The starting design was a nanobody modelled against a sugar phosphate isomerase/epimerase from Victivallis, where it sat on a surface made mostly of loops.

Target sequence: MQDQHRWGISTLGCPELSLPEAAALAERFGFRLLELRALSGNCKLASNLKLPENAGEFRRLAGEGRITLLGSGFGLSDPEADFCELEELSEIADAAGIAHIRIFGGMPFEHPVDDAAVAAARRNLKRYRALGRRCRLALETHDGYSSAAKCTELFRRLGEPLPVVWDVHHTVNIGGEPFRESFGLLKENVIEVHLKDSRVESGRRLACLPAEGDFPAADFLAFLAEHSPATPVIFEYEKLWEPHLPPLETALEAFRKNWMRPA

Starting nanobody: EVQLVESGGGVVQPGGSLRLSCVASRITFGPLDIAWYRQTPGNQRDWLATIFSSGSKYYADSVKGRFTVSRDNAKNTVYLQMNSLRPEDTALYYCRDSKFDYWGQGTLVTVSS

Modelled complex:
Amino acid sequence: MQDQHRWGISTLGCPELSLPEAAALAERFGFRLLELRALSGNCKLASNLKLPENAGEFRRLAGEGRITLLGSGFGLSDPEADFCELEELSEIADAAGIAHIRIFGGMPFEHPVDDAAVAAARRNLKRYRALGRRCRLALETHDGYSSAAKCTELFRRLGEPLPVVWDVHHTVNIGGEPFRESFGLLKENVIEVHLKDSRVESGRRLACLPAEGDFPAADFLAFLAEHSPATPVIFEYEKLWEPHLPPLETALEAFRKNWMRPA
Amino acid sequence: EVQLVESGGGVVQPGGSLRLSCVASRITFGPLDIAWYRQTPGNQRDWLATIFSSGSKYYADSVKGRFTVSRDNAKNTVYLQMNSLRPEDTALYYCRDSKFDYWGQGTLVTVSS
């Protein structure tokens, strides 16, 4: 595997760190890009980015094109979705020249892409667009839309695609989709991929260090390098929700050793 | 670290009711989106209901009208009210964080005549 990918991390892997600390850690292990969600001990990203310890670095990194997106908890097909966070984050993204806000599906995977799900998505998109923001919402293949098939059905019913954050771990393990099939459906809309490893222990799927699980990451990364080499790859290490995981630094070393193939 | 603990299981007659609780500890990022599942030996876990932090609720067809999901954010607790119970509702019941593959330990419900 060649070191041809645009590598990044999600700050979910280091939620306690300030932005300068997260950026420095990422760079030390060869990760130039950052996806922002958790900083300075919580996921209140809009307020966190305004903190004195983060604001200057945020402007610098955004100006250097090193921030791929800001993560929102907003649910696209959730008829009760709260717009407060999305309004704040999208204003910040526009001011910083960040093109995307990542959103979730807002319904369970078991719920079909029915008329109600489409109507909620259509209403929520219309309301978002009324804000006049330049940044676009990017749907992560998560929760209700953890398969490329369901994303494609939503887009067909909406009459338009959305930018996609492709969490390949979810489409494989939740959606039951071979990643080559998901790519065939999503490739025109994917703005970045999320990558992590996991394994089944005692009937439960648990996150683990890169290359210690059963996700076919080496095969996937070789495929992505051949078919979409410019697509950013974001390591999504969720230690906060998986407390048994080793520290992020250990995981970054494992990622570099096993998946980056450093020269 | 988030921990999910289910409780409220037990033995009940057909037609009876039970209320299950899912208590979440160490919540640092606001209310969770919680889903309920059940499992019988040798079978996959069946999804039953989901409640989002927004309050939006979803139910599987098999339990719609009999089961109700609700939440008490002050107690970090989600409830599953199960009415008109049938022998086929006998199972180990789990709650799960909808955003992360993080499960509770389960609580046993037995519906027996």

All structures and binding effects here were predicted by computer, not measured. Numbering is sequential along each chain and follows no antibody scheme.

The binder's CDR2 loop laid Thr50, Phe52 and Tyr58 against the target's Gly106 to His111 stretch, while its Ser54 and Ser56 hydrogen-bonded to target Asp78. Framework Tyr37 and Trp47 met target Glu110. In CDR1, Phe29 touched target Asn42 and Leu240, and in CDR3, Phe100 rested on target Glu238 and Trp241. Each round altered the working design, meaning the best so far.

In the first round, the binder received isoleucine in place of Phe52 and histidine in place of Ser54. What followed was a large predicted impairment of binding. Phe52 had covered target Gly106, Met107 and Pro108, and Ser54 had bonded to target Asp78. The variant could not be placed reliably, leaving its contacts unknown, and was dropped.

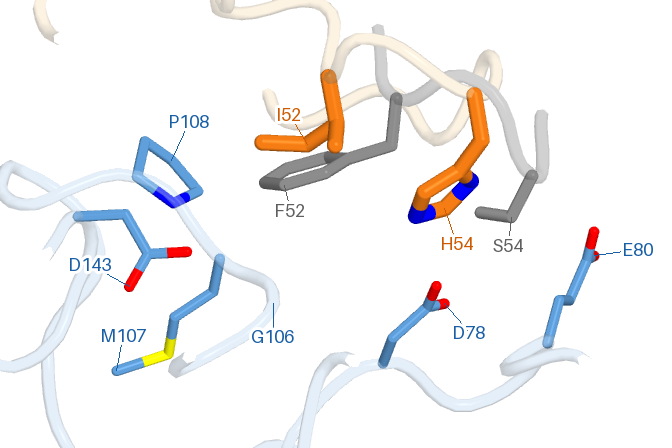
Isoleucine in place of Phe52 and histidine in place of Ser54, with old side chains gray, new ones orange, and target residues, including Asp78 and Met107, blue. In every panel, a dashed line is a polar contact in that particular model; the text goes by what most predictions agree on, which may be fewer bonds.

Benchmarked against the working design, a variant with tyrosine in place of Phe29 and leucine in place of Ser56 ranked far lower for predicted binding. No dependable pose emerged, and neither substitution was kept. Leucine cannot reproduce serine's hydrogen bond to target Asp78, though a new hydroxyl near target Leu240 may also have mattered.

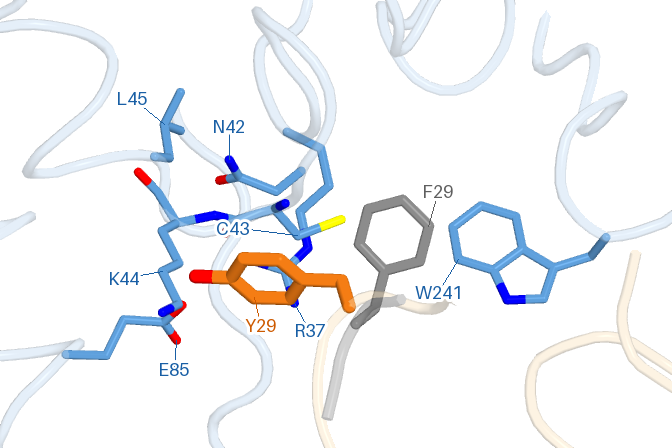
Tyrosine in place of Phe29, overlaid on the earlier pose near target Asn42, Cys43 and Trp241.

With threonine in place of Lys57 and histidine in place of Phe100, the binder was expected to bind more tightly. Position 57 in CDR2 made no steady contact either way. The smaller, more polar His100 stayed on target Trp241 but left target Glu238. The pose shifted, bringing binder Phe52 against target Asp78 and binder Trp47 against target His111, so the benefit may have been indirect. This became the working design.

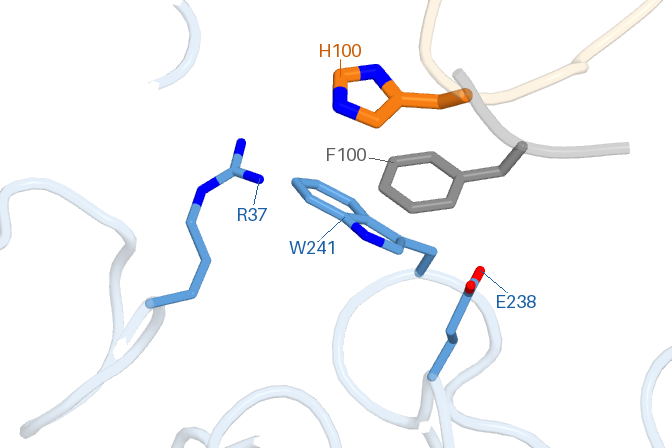
Histidine in place of Phe100, with target Arg37, Glu238 and Trp241.

Isoleucine in place of Ser54, tryptophan in place of Arg96 and methionine in place of Tyr102 together pushed predicted binding sharply downward. The old side chains had supplied, respectively, a hydrogen bond to target Asp78, a salt bridge to target Glu110 and a hydrogen bond to the target's Trp241 backbone. Trading these for hydrophobic groups plausibly explained the lack of a credible pose. The working design stood.

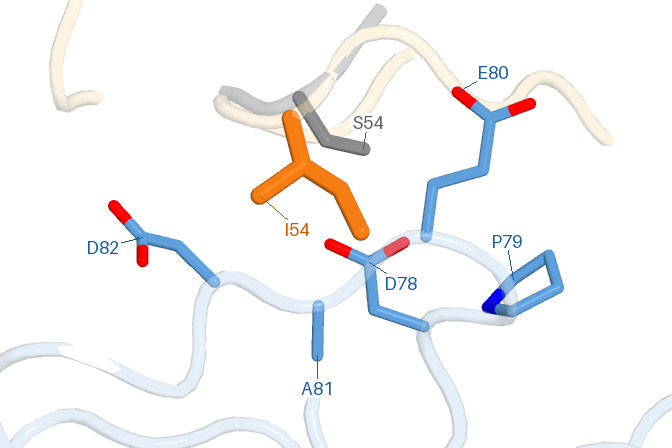
Isoleucine in place of Ser54, overlaid on the earlier pose near target Asp78 and Glu80.

The next round put methionine in place of Ile34 and leucine in place of Phe52. Predicted binding was enhanced, and both were carried forward. Leu52 kept the contacts with target Asp78 and Gly106 and added target Met107, perhaps fitting that loop better than a rigid ring. Position 34 had no steady contact before or after, but the pose moved, setting nearby binder Pro31 and Leu32 on target Trp241. Either substitution could have been responsible.

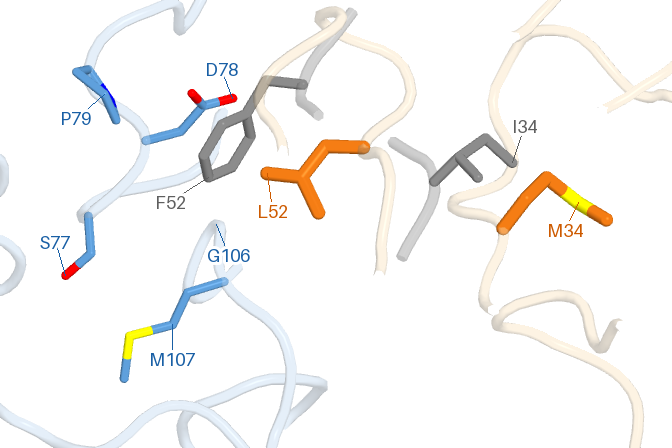
Leucine in place of Phe52 and methionine in place of Ile34, with target Asp78, Gly106 and Met107.

Against the working design, tyrosine in place of Ser56 and tyrosine in place of His100 ranked about equally for predicted binding. Tyr56 gave up the hydrogen bond to target Asp78 and leaned on target Pro79 and Glu80. Tyr100 exchanged a bond to the target's Trp241 backbone for one to its Glu238. Gains and losses may have cancelled, and neither was adopted.

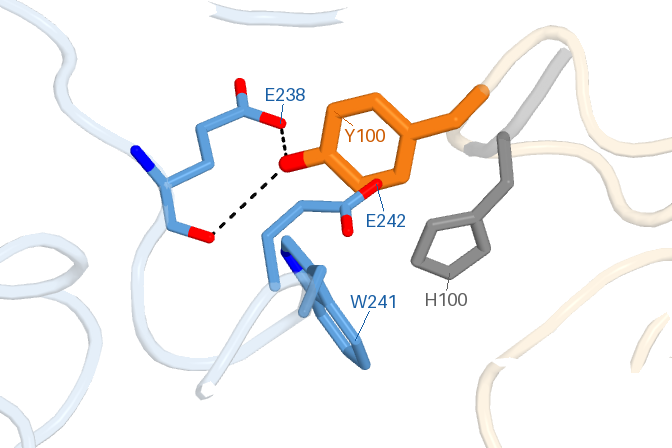
Tyrosine in place of His100, with target Glu238, Trp241 and Glu242.

With leucine in place of Thr28 and glutamine in place of Asp101, the binder was expected to bind about as tightly. Leu28 made fuller contact with target Trp241, possibly offsetting the hydrogen bonds to target Arg204 and Arg205 that were lost with Asp101. The working design was unchanged.

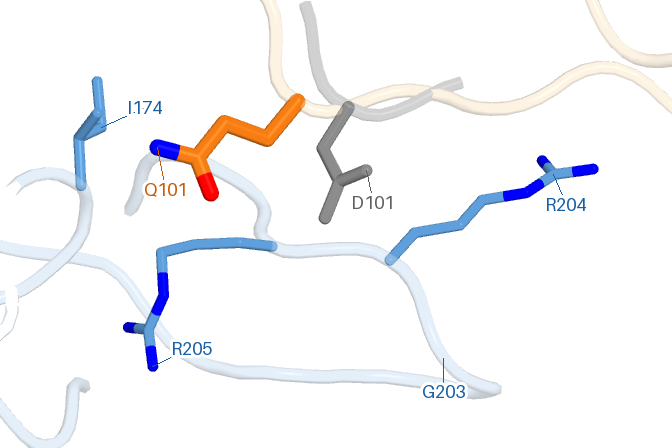
Glutamine in place of Asp101, with target Arg204 and Arg205.

Threonine in place of Tyr58 and glutamate in place of Asp101 drove predicted binding far downward. Tyr58 had bonded to the target's Gly106 backbone while lying against its Met107, Pro108 and His111, a span probably beyond threonine. Glutamate kept the charge at 101 but lengthened the side chain. Without a trustworthy pose, the cause stayed uncertain, and both were discarded.

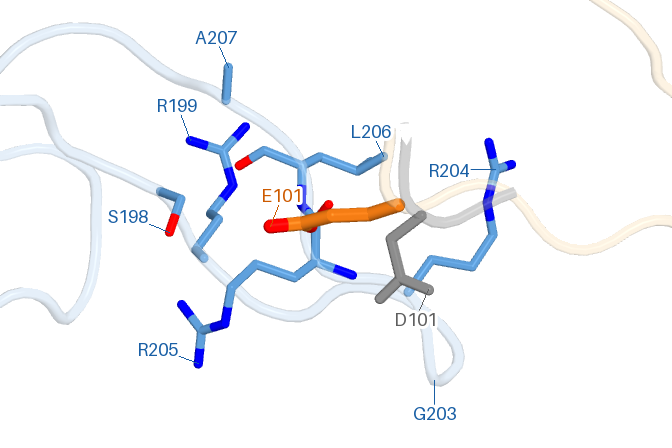
Glutamate in place of Asp101, overlaid on the earlier pose near target Arg204 and Arg205.

The binder next took arginine in place of Ser56 and methionine in place of Asp101. A large predicted impairment followed, and neither was retained. Arg56 formed salt bridges with target Asp78 and Glu80, while Met101 lost aspartate's hydrogen bonds and reached target Val200 and Gly203. The binder shifted, and its Pro31 and Leu32 came off target Trp241. Attractive local charge pairs apparently did not repay the wider disruption.

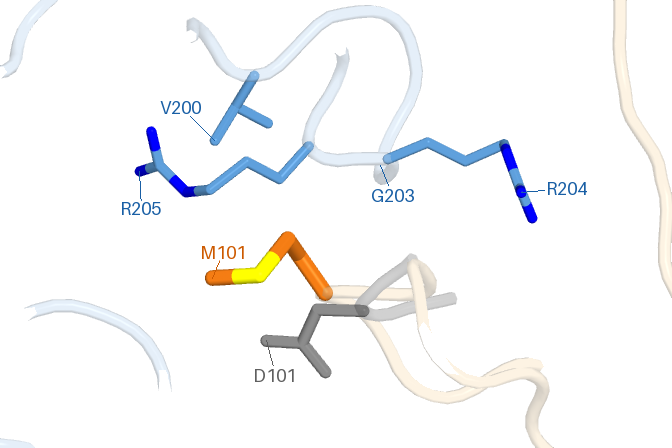
Methionine in place of Asp101, with the old binder overlaid on the new pose near target Val200, Gly203 and Arg205.

Benchmarked against the working design, a variant with glycine in place of Thr28, tyrosine in place of Pro31 and isoleucine in place of Leu32 ranked higher for predicted binding. Tyr31 and Ile32 held on to target Trp241, and the larger tyrosine also reached target Cys43. Gly28 only grazed the target. Binder Arg26 gained a hydrogen bond to the target's Trp241 backbone as binder His100 lost one. CDR1 as a whole seemed better seated, and all three substitutions were kept.

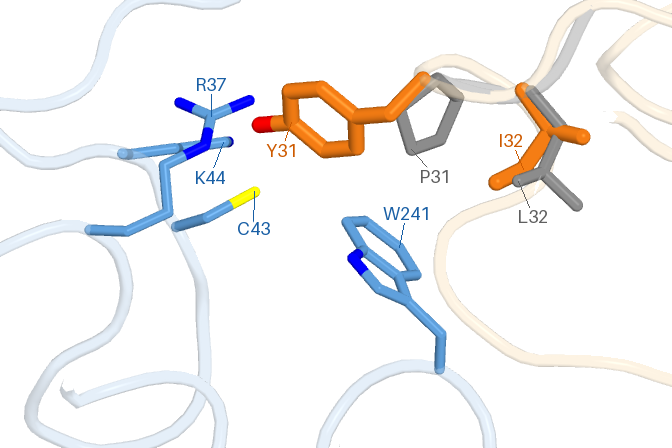
Tyrosine in place of Pro31 and isoleucine in place of Leu32, with target Cys43 and Trp241.

With proline in place of Tyr31 and tyrosine in place of Leu52, the binder was expected to bind much less tightly. It found no convincing pose and was set aside. The reversal removed the ring that touched target Cys43, but earlier designs had docked with Pro31, so suspicion fell on the bulky, hydroxyl-bearing Tyr52 beside target Gly106.

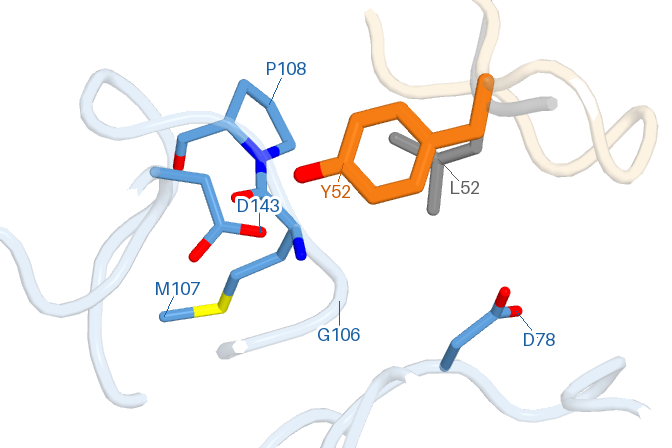
Tyrosine in place of Leu52, overlaid on the earlier pose near target Asp78, Gly106 and Met107.

Leucine in place of Ile27 and aspartate in place of Tyr58 sent predicted binding steeply downward. Ile27 had only brushed target Leu240 and Trp241. The likelier cause was replacing Tyr58's broad ring with a short acid near target Asp78, although no reliable pose was available to check this. Neither was carried forward.

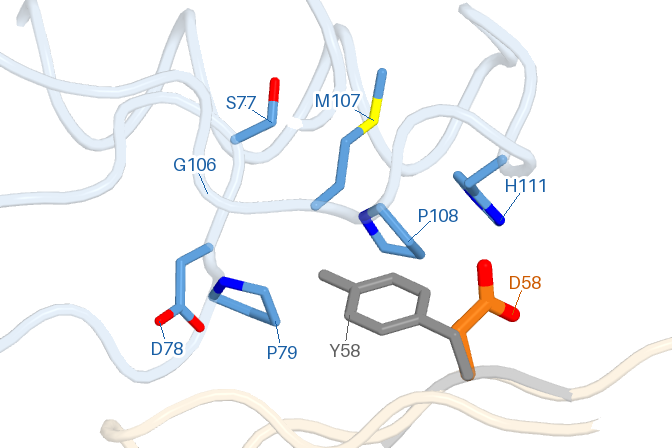
Aspartate in place of Tyr58, overlaid on the earlier pose near target Asp78, Pro108 and His111.

Another round introduced tyrosine in place of Arg26 and glutamine in place of Leu52. Predicted binding was greatly impaired, and the working design stayed. Tyr26 lost the bond to the target's Trp241 backbone, while polar Gln52 merely skimmed target Met107 and Asp143, giving up leucine's close fit. Binder Tyr31 also left target Cys43, suggesting that both CDR1 and CDR2 had loosened.

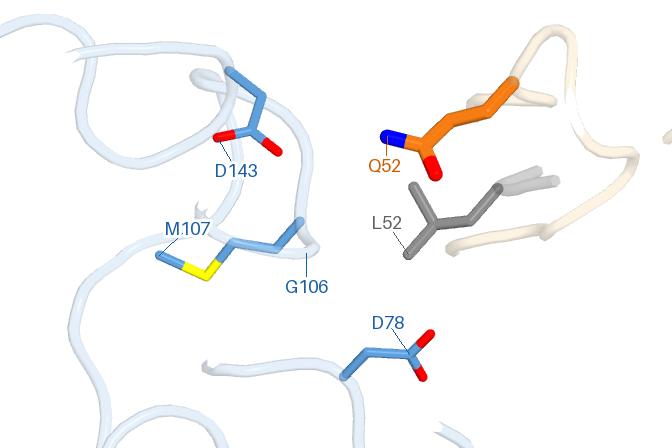
Glutamine in place of Leu52, with target Asp78, Gly106, Met107 and Asp143.

Compared with the working design, isoleucine in place of Gly28 and arginine in place of Tyr58 ranked far lower for predicted binding. Ile28 gained contact with target Leu240 and Trp241. Arg58 bonded to the target backbone at Ser77 and Gly106 but lost target Met107, and binder Ser54 and Trp103 each lost some packing. These modest changes did not readily explain so large a drop. The pair was rejected.

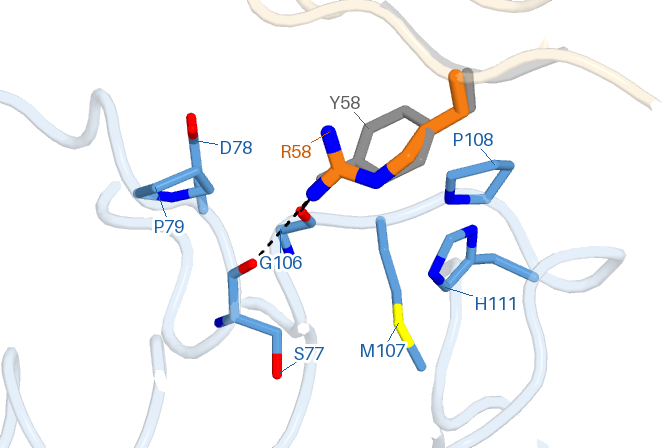
Arginine in place of Tyr58, with target Ser77, Gly106 and Met107.

With lysine in place of Thr57 and aspartate in place of Ser98, the binder was expected to bind roughly as tightly. Lys57 made no lasting contact. Asp98 brought a negative charge near target Glu110, a repulsion perhaps balanced by rearranged contacts elsewhere in CDR3. Neither was taken up.

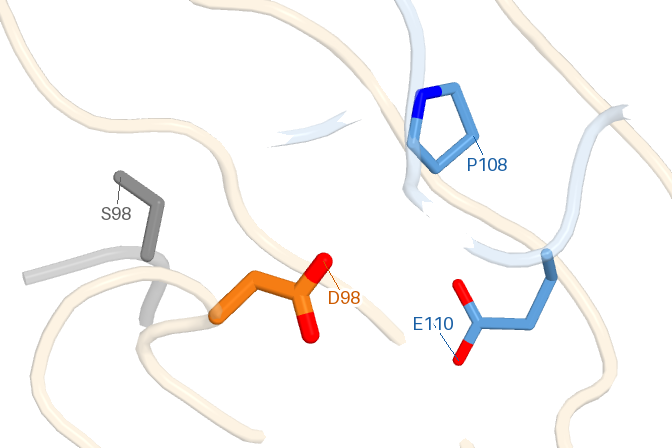
Aspartate in place of Ser98, with target Pro108 and Glu110.

Leucine in place of Thr50 and glutamine in place of Asp101 pushed predicted binding strongly downward. Thr50 had rested on target Pro108, and Asp101 on target Arg204 and Arg205. The variant had no reliable pose and was dropped. Since Gln101 had been tolerated in another combination, crowding by Leu50 was a reasonable but unproven explanation.

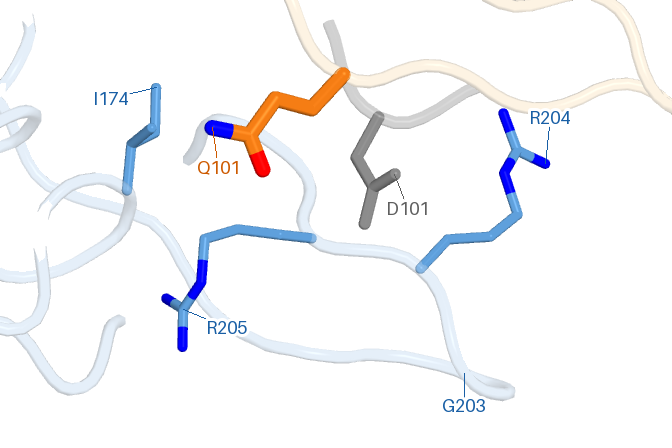
Glutamine in place of Asp101, with target Gly203, Arg204 and Arg205.

The best design overall came from the tenth round. It carried Gly28, Tyr31, Ile32, Met34, Leu52, Thr57 and His100, had a confidently modelled interface, and ranked far above the start for predicted binding.

Final nanobody: EVQLVESGGGVVQPGGSLRLSCVASRIGFGYIDMAWYRQTPGNQRDWLATILSSGSTYYADSVKGRFTVSRDNAKNTVYLQMNSLRPEDTALYYCRDSKHDYWGQGTLVTVSS

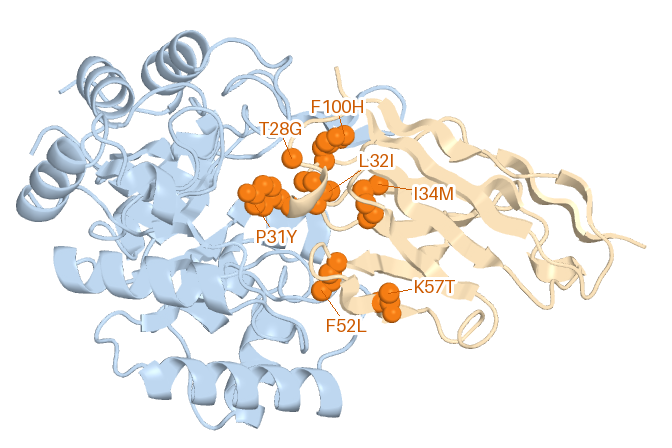
The whole final complex, with the target pale blue, the binder pale orange and side chains that differ from the start as orange spheres.

Because substitutions always came in groups, the preferences of single positions remained inferences. In CDR2, the predictions favored a small Thr50 against target Pro108, leucine at 52 against target Gly106 and Met107, hydroxyls at 54 and 56 for target Asp78, and a Tyr58 offering both a ring and a hydrogen bond. Around target Trp241, they favored an aromatic residue at binder position 31, an aliphatic one at 32, and Arg26 reaching the backbone. Binder Asp101 against target Arg204 and Arg205, binder His100 against target Glu242, and framework Tyr37 and Trp47 against target Glu110 supported the rest of the interface.

The predictions disfavored every variant that replaced the binder's Tyr58, Ser54 or Thr50, or put isoleucine, tyrosine or glutamine at 52, and most that replaced its Ser56 or Asp101. Above all, they favored keeping CDR1 and CDR2 seated together over adding a salt bridge or extra packing at any one spot.